# Replacements in a helical minibinder against a bacterial CENP-V/GFA domain

The surface covered by this binder was a largely nonpolar stretch of β-strands and neighbouring loops, including the C-terminal tail, on a bacterial CENP-V/GFA domain-containing protein. Every structure and binding outcome described here was predicted by computation, and none was measured.

Target sequence: MTTKAYTGGCACGAIRYEIAADPIMAGHCQCRDCQYDSGTGHASHLAFPRAAARLSGPATHWDKPAASGNMVTRAFCPTCGTPVYSTNAAMPDLVFVRAASLDDPARFVPQLVVWTRSGQAWDTLDPTLPKFETMPAM

Starting binder, 65 residues: GRVLNGDEQQMAALSKRIAKKFPEIFAALRALLKKKNKDFDKMSEDEIAFYLIMLVFAFFFGDFQ

Predicted starting complex, target first:
């Protein structure tokens, strides 16, 4: 299916992206790292093929090793603070953009919620979405 | 293989549809799953499909707790 590119960036416009693909998938994560990253009870992500994404502008990267040892990089704007995208060294073919960074956030259609074990009581999400307390053991 | 519950079945079905659109990415995810999970050869295709899409979400934040 051919769709209109997904465009977005940070609040001040210094960071921009254009992604010429449909998202692989989209969803909410209620883990503590995503709570810190978003400043609320969950982060909302769209996963895209990295090869389809053109990213520009001066992003600051914050690297944190996952429990697995894989490096997760979170990219945010040093001027306005907006968290824009993240990557994981274990799967370099993917990039994850924040739904709130889209020029048209209504295009975000979540398909699941993960890490509900860490969910805050005040963070109510669509009850009809598939929900997973943790990730399956790998 | 184990029997998937309703939410897991939903995600497995979604995974199979998405994999057709992104065959190279899902081939890489399948290889990663096989490397990491000792029971891979005992899994049904539905189980594999479910784990592949959940592996995408594991990369969102990098914490497998």
């Amino acid at each position: 299916m051919t769709t209109k590119a997904y465009t977005g960036g940070c609040a001040c416009g210094a960071i921009r992206y254009e992604i010429a693909a449909d998202p692989i998938m989209a969803g909410h994560c209620q883990c503590r790292d995503c709570q810190y990253d978003s400043g609320t009870g969950h982060a909302s992500h769209l996963a895209f093929p990295r090869a389809a994404a053109r990213l520009s502008g001066p992003a600051t990267h914050w690297d944190k090793p996952a429990a697995s040892g894989n490096m997760v990089t979170r990219a945010f704007c040093p001027t306005c603070g907006t968290p824009v995208y993240s990557t994981n060294a274990a799967m370099p073919d993917l990039v994850f953009v924040r739904a709130a960074s889209l020029d048209d956030p209504a295009r975000f259609v979540p398909q699941l919620v993960v890490w509900t074990r860490s969910g805050q009581a005040w963070d109510t999400l669509d009850p009809t979405l598939p929900k997973f307390e943790t990730m399956p053991a790998m | 293989g184990r029997v998937l519950n309703g939410d897991e079945q939903q995600m497995a079905a979604l995974s199979k549809r998405i994999a057709k659109k992104f065959p190279e990415i899902f081939a890489a995810l399948r290889a990663l799953l096989k490397k990491k999970n000792k029971d891979f050869d005992k899994m049904s295709e539905d189980e594999i499909a479910f784990y592949l899409i959940m592996l995408v979400f594991a990369f969102f934040f990098g914490d497998f707790q």

The binder's first helix lay against target residues L112, P130 and F132, and its second reached I24, P49 and M91. The third ran across the strands, from M25 to F96, and also met the tail.

## Step 1: F22→Y

Binder residue F22, in the loop between the first two helices, rested on the target's P23, I24 and P49. Replacing it with tyrosine moved predicted binding in neither direction, and the starting design was retained. The ring still covered I24 and P49, and a hydrogen bond to the D22 backbone took the place of the P23 contact, apparently an even trade.

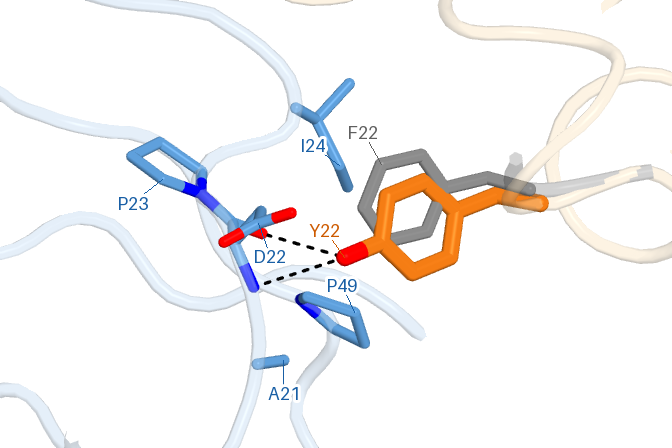
F22→Y beside target D22, P23, I24 and P49, with the old side chain gray, the new one orange and target residues blue. Here and below, any dashes link polar atoms that lie close in one sampled model; the description keeps to bonds found in a majority of the models.

## Step 2: M11→I and D63→W

In the binder, M11 of helix 1 touched target L112, P130 and F132, while loop residue D63 sat near the like-charged target D33. With both replacements, the binder was predicted to bind much as before, so neither was kept. I11 held the same partners, W63 reached W115 and M135, and binder F60 picked up S86. Removing the like charge brought no evident net benefit in this pairing.

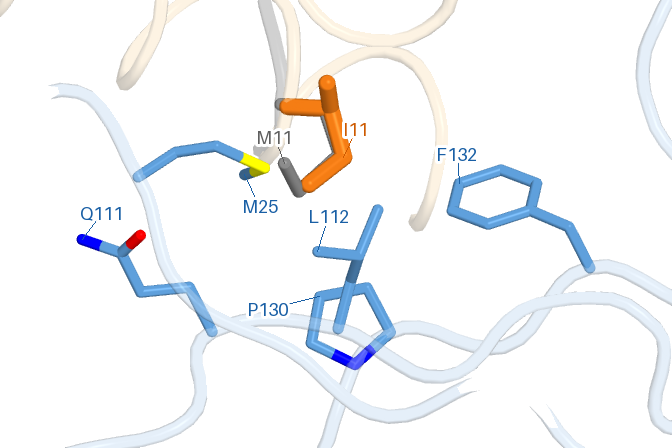
M11→I among target L112, P130 and F132.

## Step 3: F22→I

Isoleucine replaced the binder ring that lay on target P23, I24 and P49. Predicted binding strength was far lower than for the starting design. I22 reached only I24, and binder A28 lost M91. Since tyrosine had been tolerated, this patch probably needed a broad ring to span it.

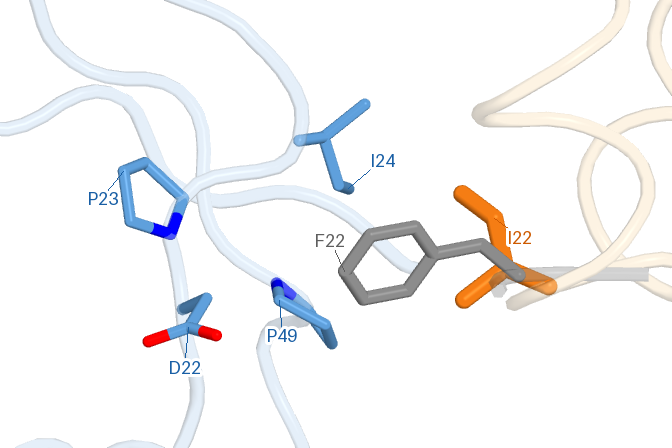
F22→I beside target P23, I24 and P49.

## Step 4: I18→G and V56→K

Binder I18, in helix 1, touched target I24, and V56, in helix 3, touched M25. With these two replacements, predicted affinity fell sharply, and no reliable bound arrangement emerged. Glycine may have loosened the helix, or lysine may have brought charge onto a nonpolar surface; the effects could not be separated.

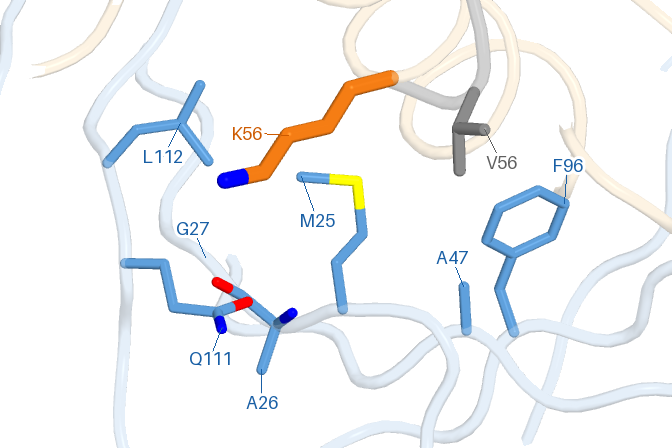
V56→K, overlaid on the earlier design's pose, near target M25, A47 and F96.

## Step 5: M54→W and F59→N

On binder helix 3, M54 contacted target L112, F132, M135 and P136, while F59 covered N88, A90, M91 and F96. Together the replacements sent predicted binding downward. W54 kept only M135 and P136, and N59 just grazed N88. Binder D63 gained a hydrogen bond to the R32 backbone, but lost nonpolar packing at either replaced position plausibly outweighed it.

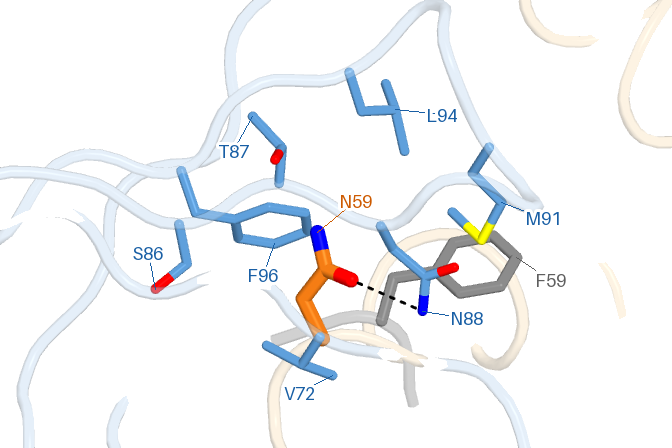
F59→N facing target N88, M91 and F96.

## Step 6: M54→R

This time binder M54, which lay between target L112 and the tail, was replaced alone. The binder was now expected to bind far less readily. Arginine kept F132 and P136 and hydrogen-bonded to the T134 backbone, but gave up L112 and M135, while binder D7 and A28 also lost packing. A charged group was probably costly in so greasy a recess.

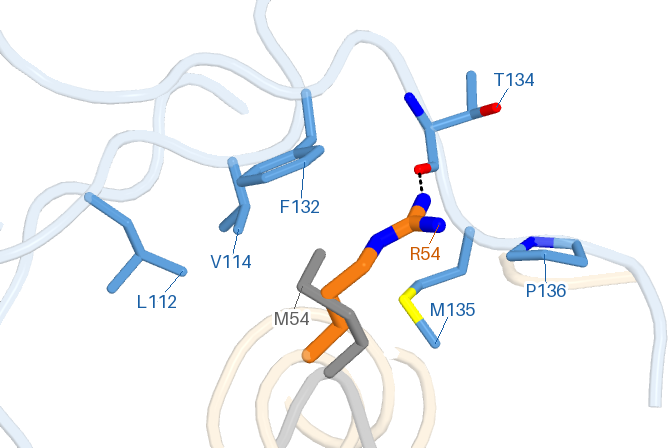
M54→R among target L112, F132, T134, M135 and P136.

## Step 7: I18→L and I53→E

Binder I18 and I53, on helices 1 and 3, touched the adjacent target strand residues I24 and M25, respectively. Computed binding strength for the double variant was far below that of the starting design, and the binder could not be placed with confidence. A carboxylate against M25 seemed the likelier cause, although leucine was never tested alone.

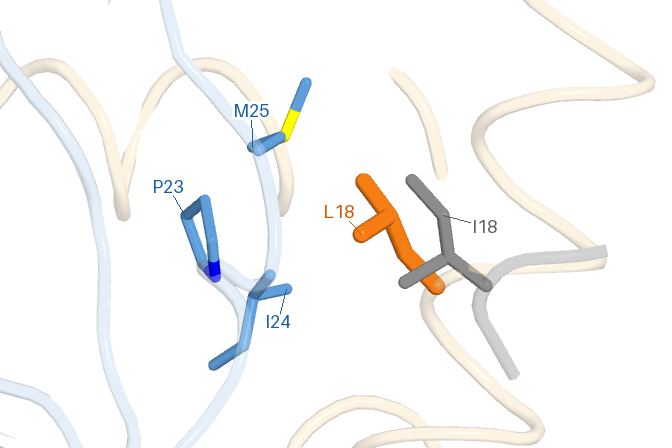
I18→L, overlaid on the earlier design's pose, beside target P23, I24 and M25.

## Step 8: K36→L

K36, in binder helix 2, only brushed the target's last residue, M138. When it became leucine, predicted affinity dropped steeply, leaving no dependable model of the complex. So slight a contact did not explain so large a loss.

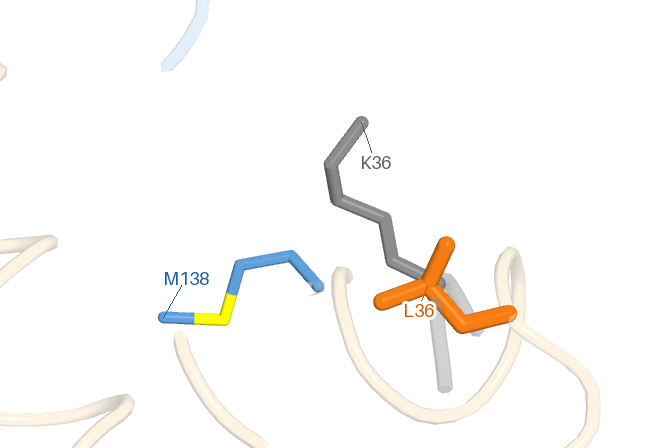
K36→L, overlaid on the earlier design's pose, near target M138.

## Step 9: D7→I and F50→W

Binder D7, in helix 1, lay against target P130 and F132 and hydrogen-bonded to the K131 backbone; F50, in helix 3, touched F132 and P136. Predicted binding moved strongly downward. I7 preserved the packing but could not form the hydrogen bond, and W50 retained only P136. The missing bond, the larger ring or both may have been responsible.

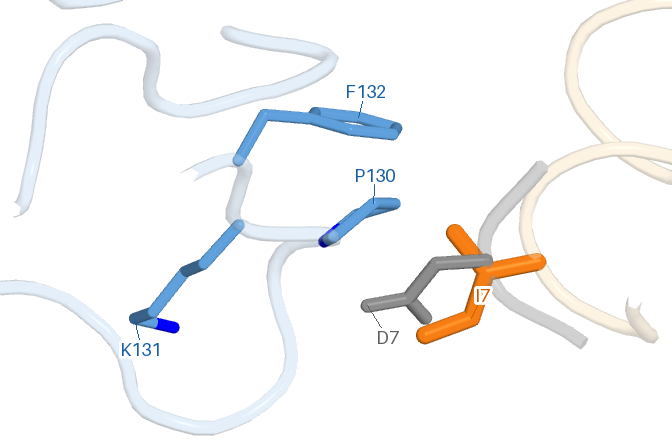
D7→I beside target P130, K131 and F132.

## Step 10: F57→A

F57 projected from binder helix 3 onto target M25, A26, G27, L112 and V114. With alanine there, the binder was predicted to bind more readily, and this became the best design so far.

A57 touched only M25, but its neighbours gained: binder V56 reached L94, while F60 met G27 and made a backbone hydrogen bond to H45. The large ring, for all its contacts, may have kept the helix from settling against the strands.

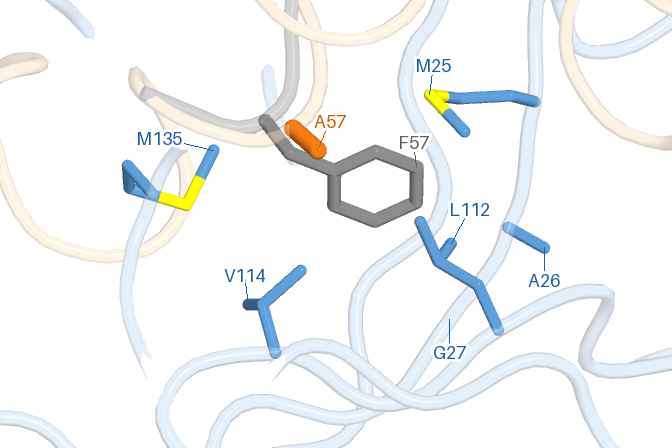
F57→A facing target M25, A26, G27, L112 and V114.

## Step 11: I53→K and Q65→Y

In the A57 design, binder I53 rested on target M25, and the terminal Q65 on W115. Modelled binding strength with both replaced was far lower than for the best design so far, and no convincing complex formed. As in step 7, a charge at position 53 accompanied the loss, suggesting that M25 needed a nonpolar partner, though a second replacement clouded both cases.

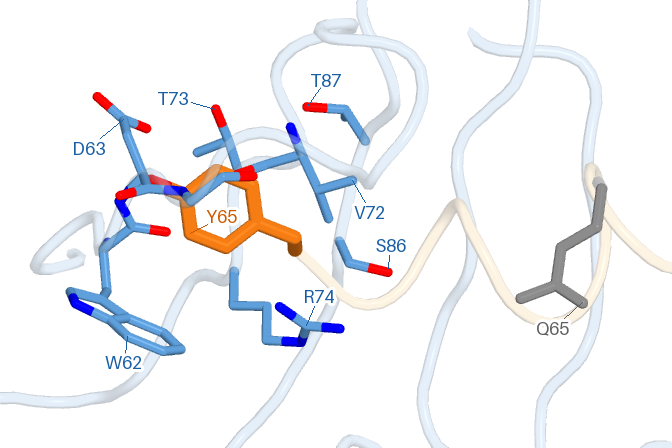
Q65→Y, overlaid on the earlier design's pose, near target V72, R74 and S86.

## Step 12: I18→Q

Binder I18 made a simple nonpolar contact with target I24. With glutamine in its place, predicted affinity rose, and the replacement was carried forward alongside A57.

Q18 still leaned on I24 and added hydrogen bonds to the backbone of P23 and I24. Its amide probably satisfied exposed main-chain groups where the target's loop entered the strand, something no hydrocarbon side chain could do.

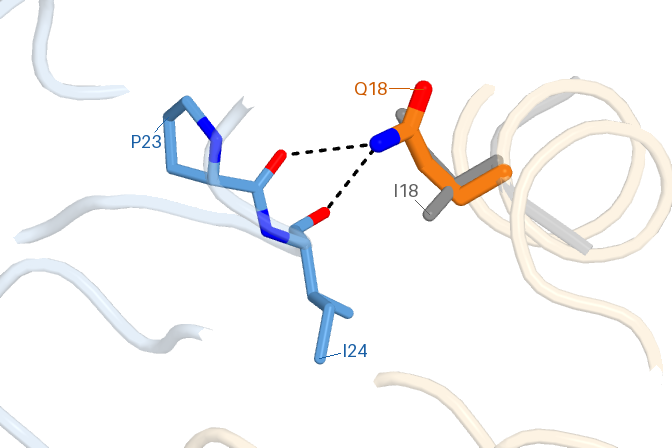
I18→Q beside target P23 and I24.

## Step 13: F22→Y

Tyrosine was tried again, now with Q18 and A57 present and binder F22 touching target D22, P23, I24 and P49. Predicted binding showed no clear shift, and phenylalanine stayed. Y22 again bonded to the D22 backbone and covered I24 and P49. Losing the P23 contact and the bond from binder F60 to H45 may have offset that gain.

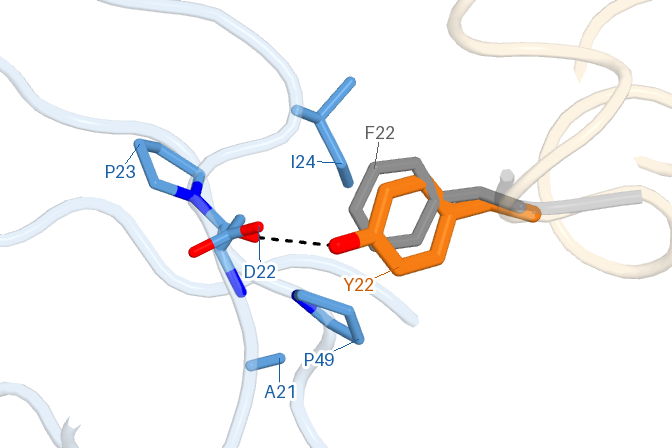
F22→Y near target D22, P23, I24 and P49.

## Step 14: Q10→W and D63→Y

Binder Q10, in helix 1, touched target P130. D63 by now lay against target A66 and S68, with hydrogen bonds to S68 and N70. Carrying both aromatic replacements, the binder was expected to bind much less readily, and its position became uncertain.

Position 63 had accepted tryptophan in step 2, before the aspartate had these polar partners. Disrupting them may have mattered here, but so might the bulk of W10.

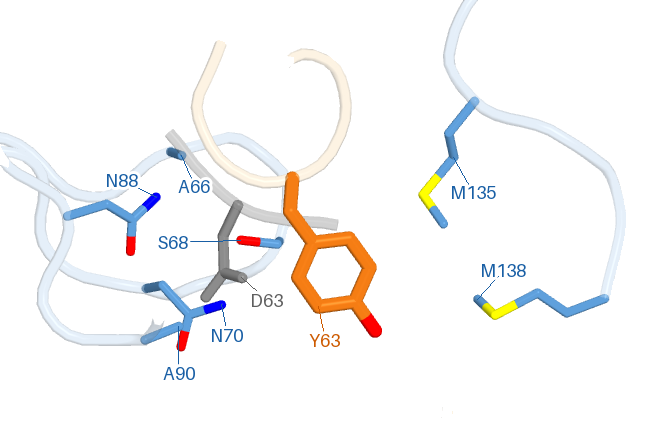
D63→Y near target A66, S68, N70 and N88.

## Step 15: F60→M and F64→P

Binder F60, late in helix 3, contacted target M25, G27, C29, H45 and F96, and F64, in the following loop, touched M138. Predicted binding strength was higher than for the best design so far, so both replacements joined Q18 and A57.

M60 lay along M25, A26, H45, L46, A47 and F96, keeping the backbone bond to H45. P64 nestled against C29, C31, W115 and M135, with a backbone hydrogen bond to W115. Binder F61 gained G27, H28 and A43, although M54 lost M135. Flexible methionine may have fitted the strands better, and proline may have steadied the loop, but neither could be credited alone.

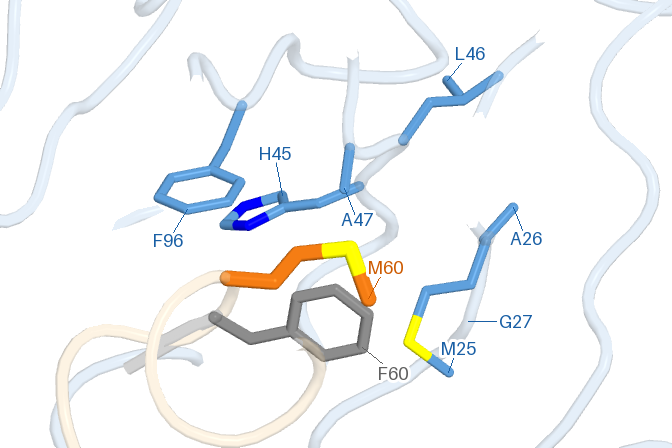
F60→M against target M25, A26, H45, L46, A47 and F96.

## Step 16: F59→L

Binder F59 covered target N88, A90, M91 and F96. On replacement with leucine, predicted affinity held steady, and the change was not kept. L59 retained all but A90, which binder L32 picked up, while I25 and V56 shed some packing. A smaller hydrophobic side chain seemed sufficient here.

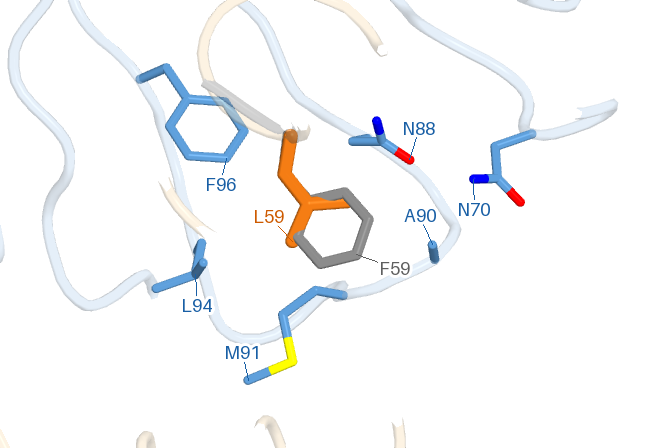
F59→L facing target N88, A90, M91 and F96.

## Step 17: A28→G

The methyl group of A28, in binder helix 2, touched target M91. Removing it left predicted binding essentially unmoved, and alanine remained. Glycine made no consistent contact with the target, so this small interaction probably contributed little.

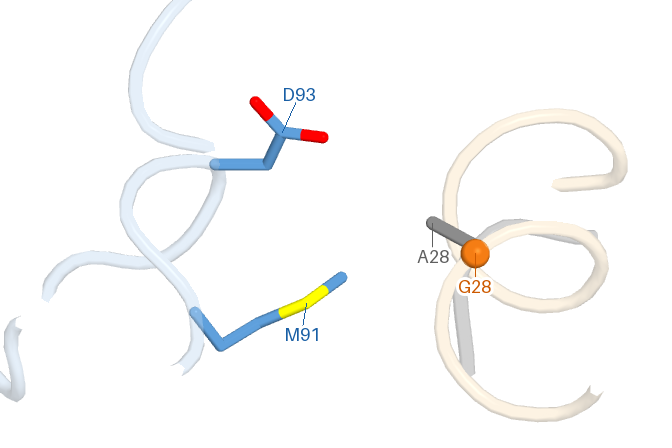
A28→G near target M91 and D93.

## Step 18: F50→L

Binder F50 lay on F132 and P136 in the target's tail. The leucine variant was predicted to bind about as readily and was not adopted. L50 held only P136, but binder E8 reached F132, and Y51 hydrogen-bonded to the A137 backbone, perhaps compensating. Loss of the same F132 contact was therefore unlikely to explain step 9 by itself.

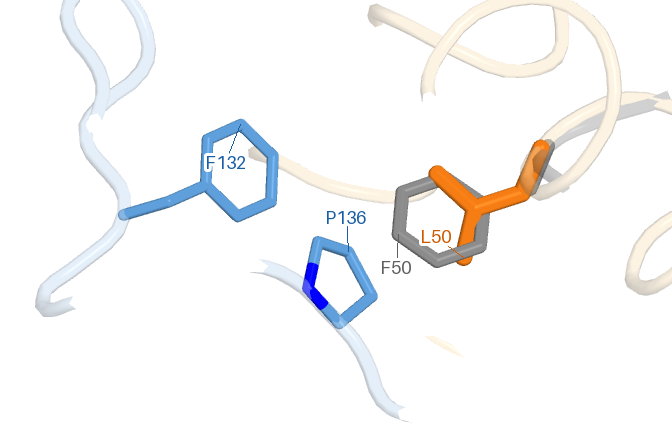
F50→L beside target F132 and P136.

## Step 19: F22→Y and L55→M

Binder F22 still covered target D22, P23, I24 and P49, and L55, in helix 3, touched M138. With both replaced, computed binding strength was level with the best design so far, which stayed unchanged. Y22 repeated its bond to the D22 backbone and M55 kept M138, consistent with two conservative exchanges.

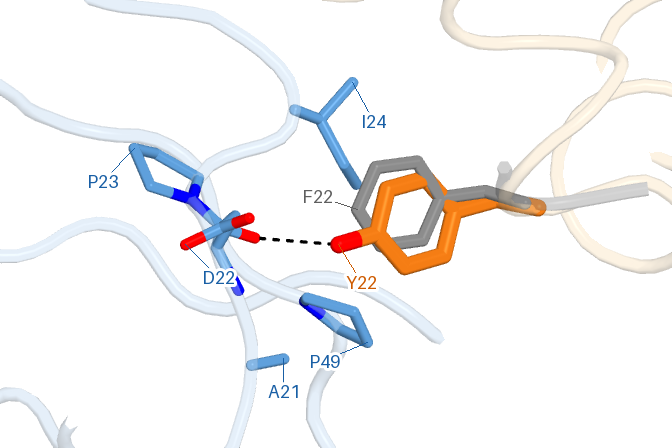
F22→Y alongside target D22, P23, I24 and P49.

## The final design and the target's preferences

The best design overall came from step 15 and carried I18→Q, F57→A, F60→M and F64→P. It was predicted to bind far better than the start, with a confidently modelled interface.

Final binder sequence: GRVLNGDEQQMAALSKRQAKKFPEIFAALRALLKKKNKDFDKMSEDEIAFYLIMLVAAFMFGDPQ

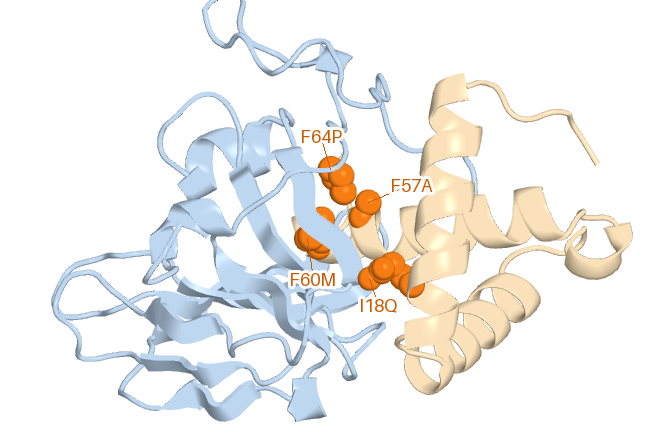
The whole final complex, with the target pale blue, the binder pale orange and side chains that differ from the start as orange spheres.

The predictions favored a mostly nonpolar third helix seated closely on the target's strands. Binder I53, V56 and a small residue at 57 covered target M25, M54 bridged L112 and the tail, and F61 lay over G27 to C29. Methionine at 60 and proline at 64 were favored as a pair, while positions 50 and 59 each accepted phenylalanine or leucine.

Around that core, the models preferred an aromatic ring at binder position 22 and a glutamine at 18 that could bond to the target's backbone. Binder D7 and D63 also made hydrogen bonds and seemed worth preserving, although neither was replaced alone.

The clearest things to avoid were arginine at 54, isoleucine at 22 and, for reasons the contacts left unclear, leucine in place of K36. On the weaker evidence of paired replacements, the predictions also favored keeping charge away from binder positions 53 and 56, where they faced the target's M25.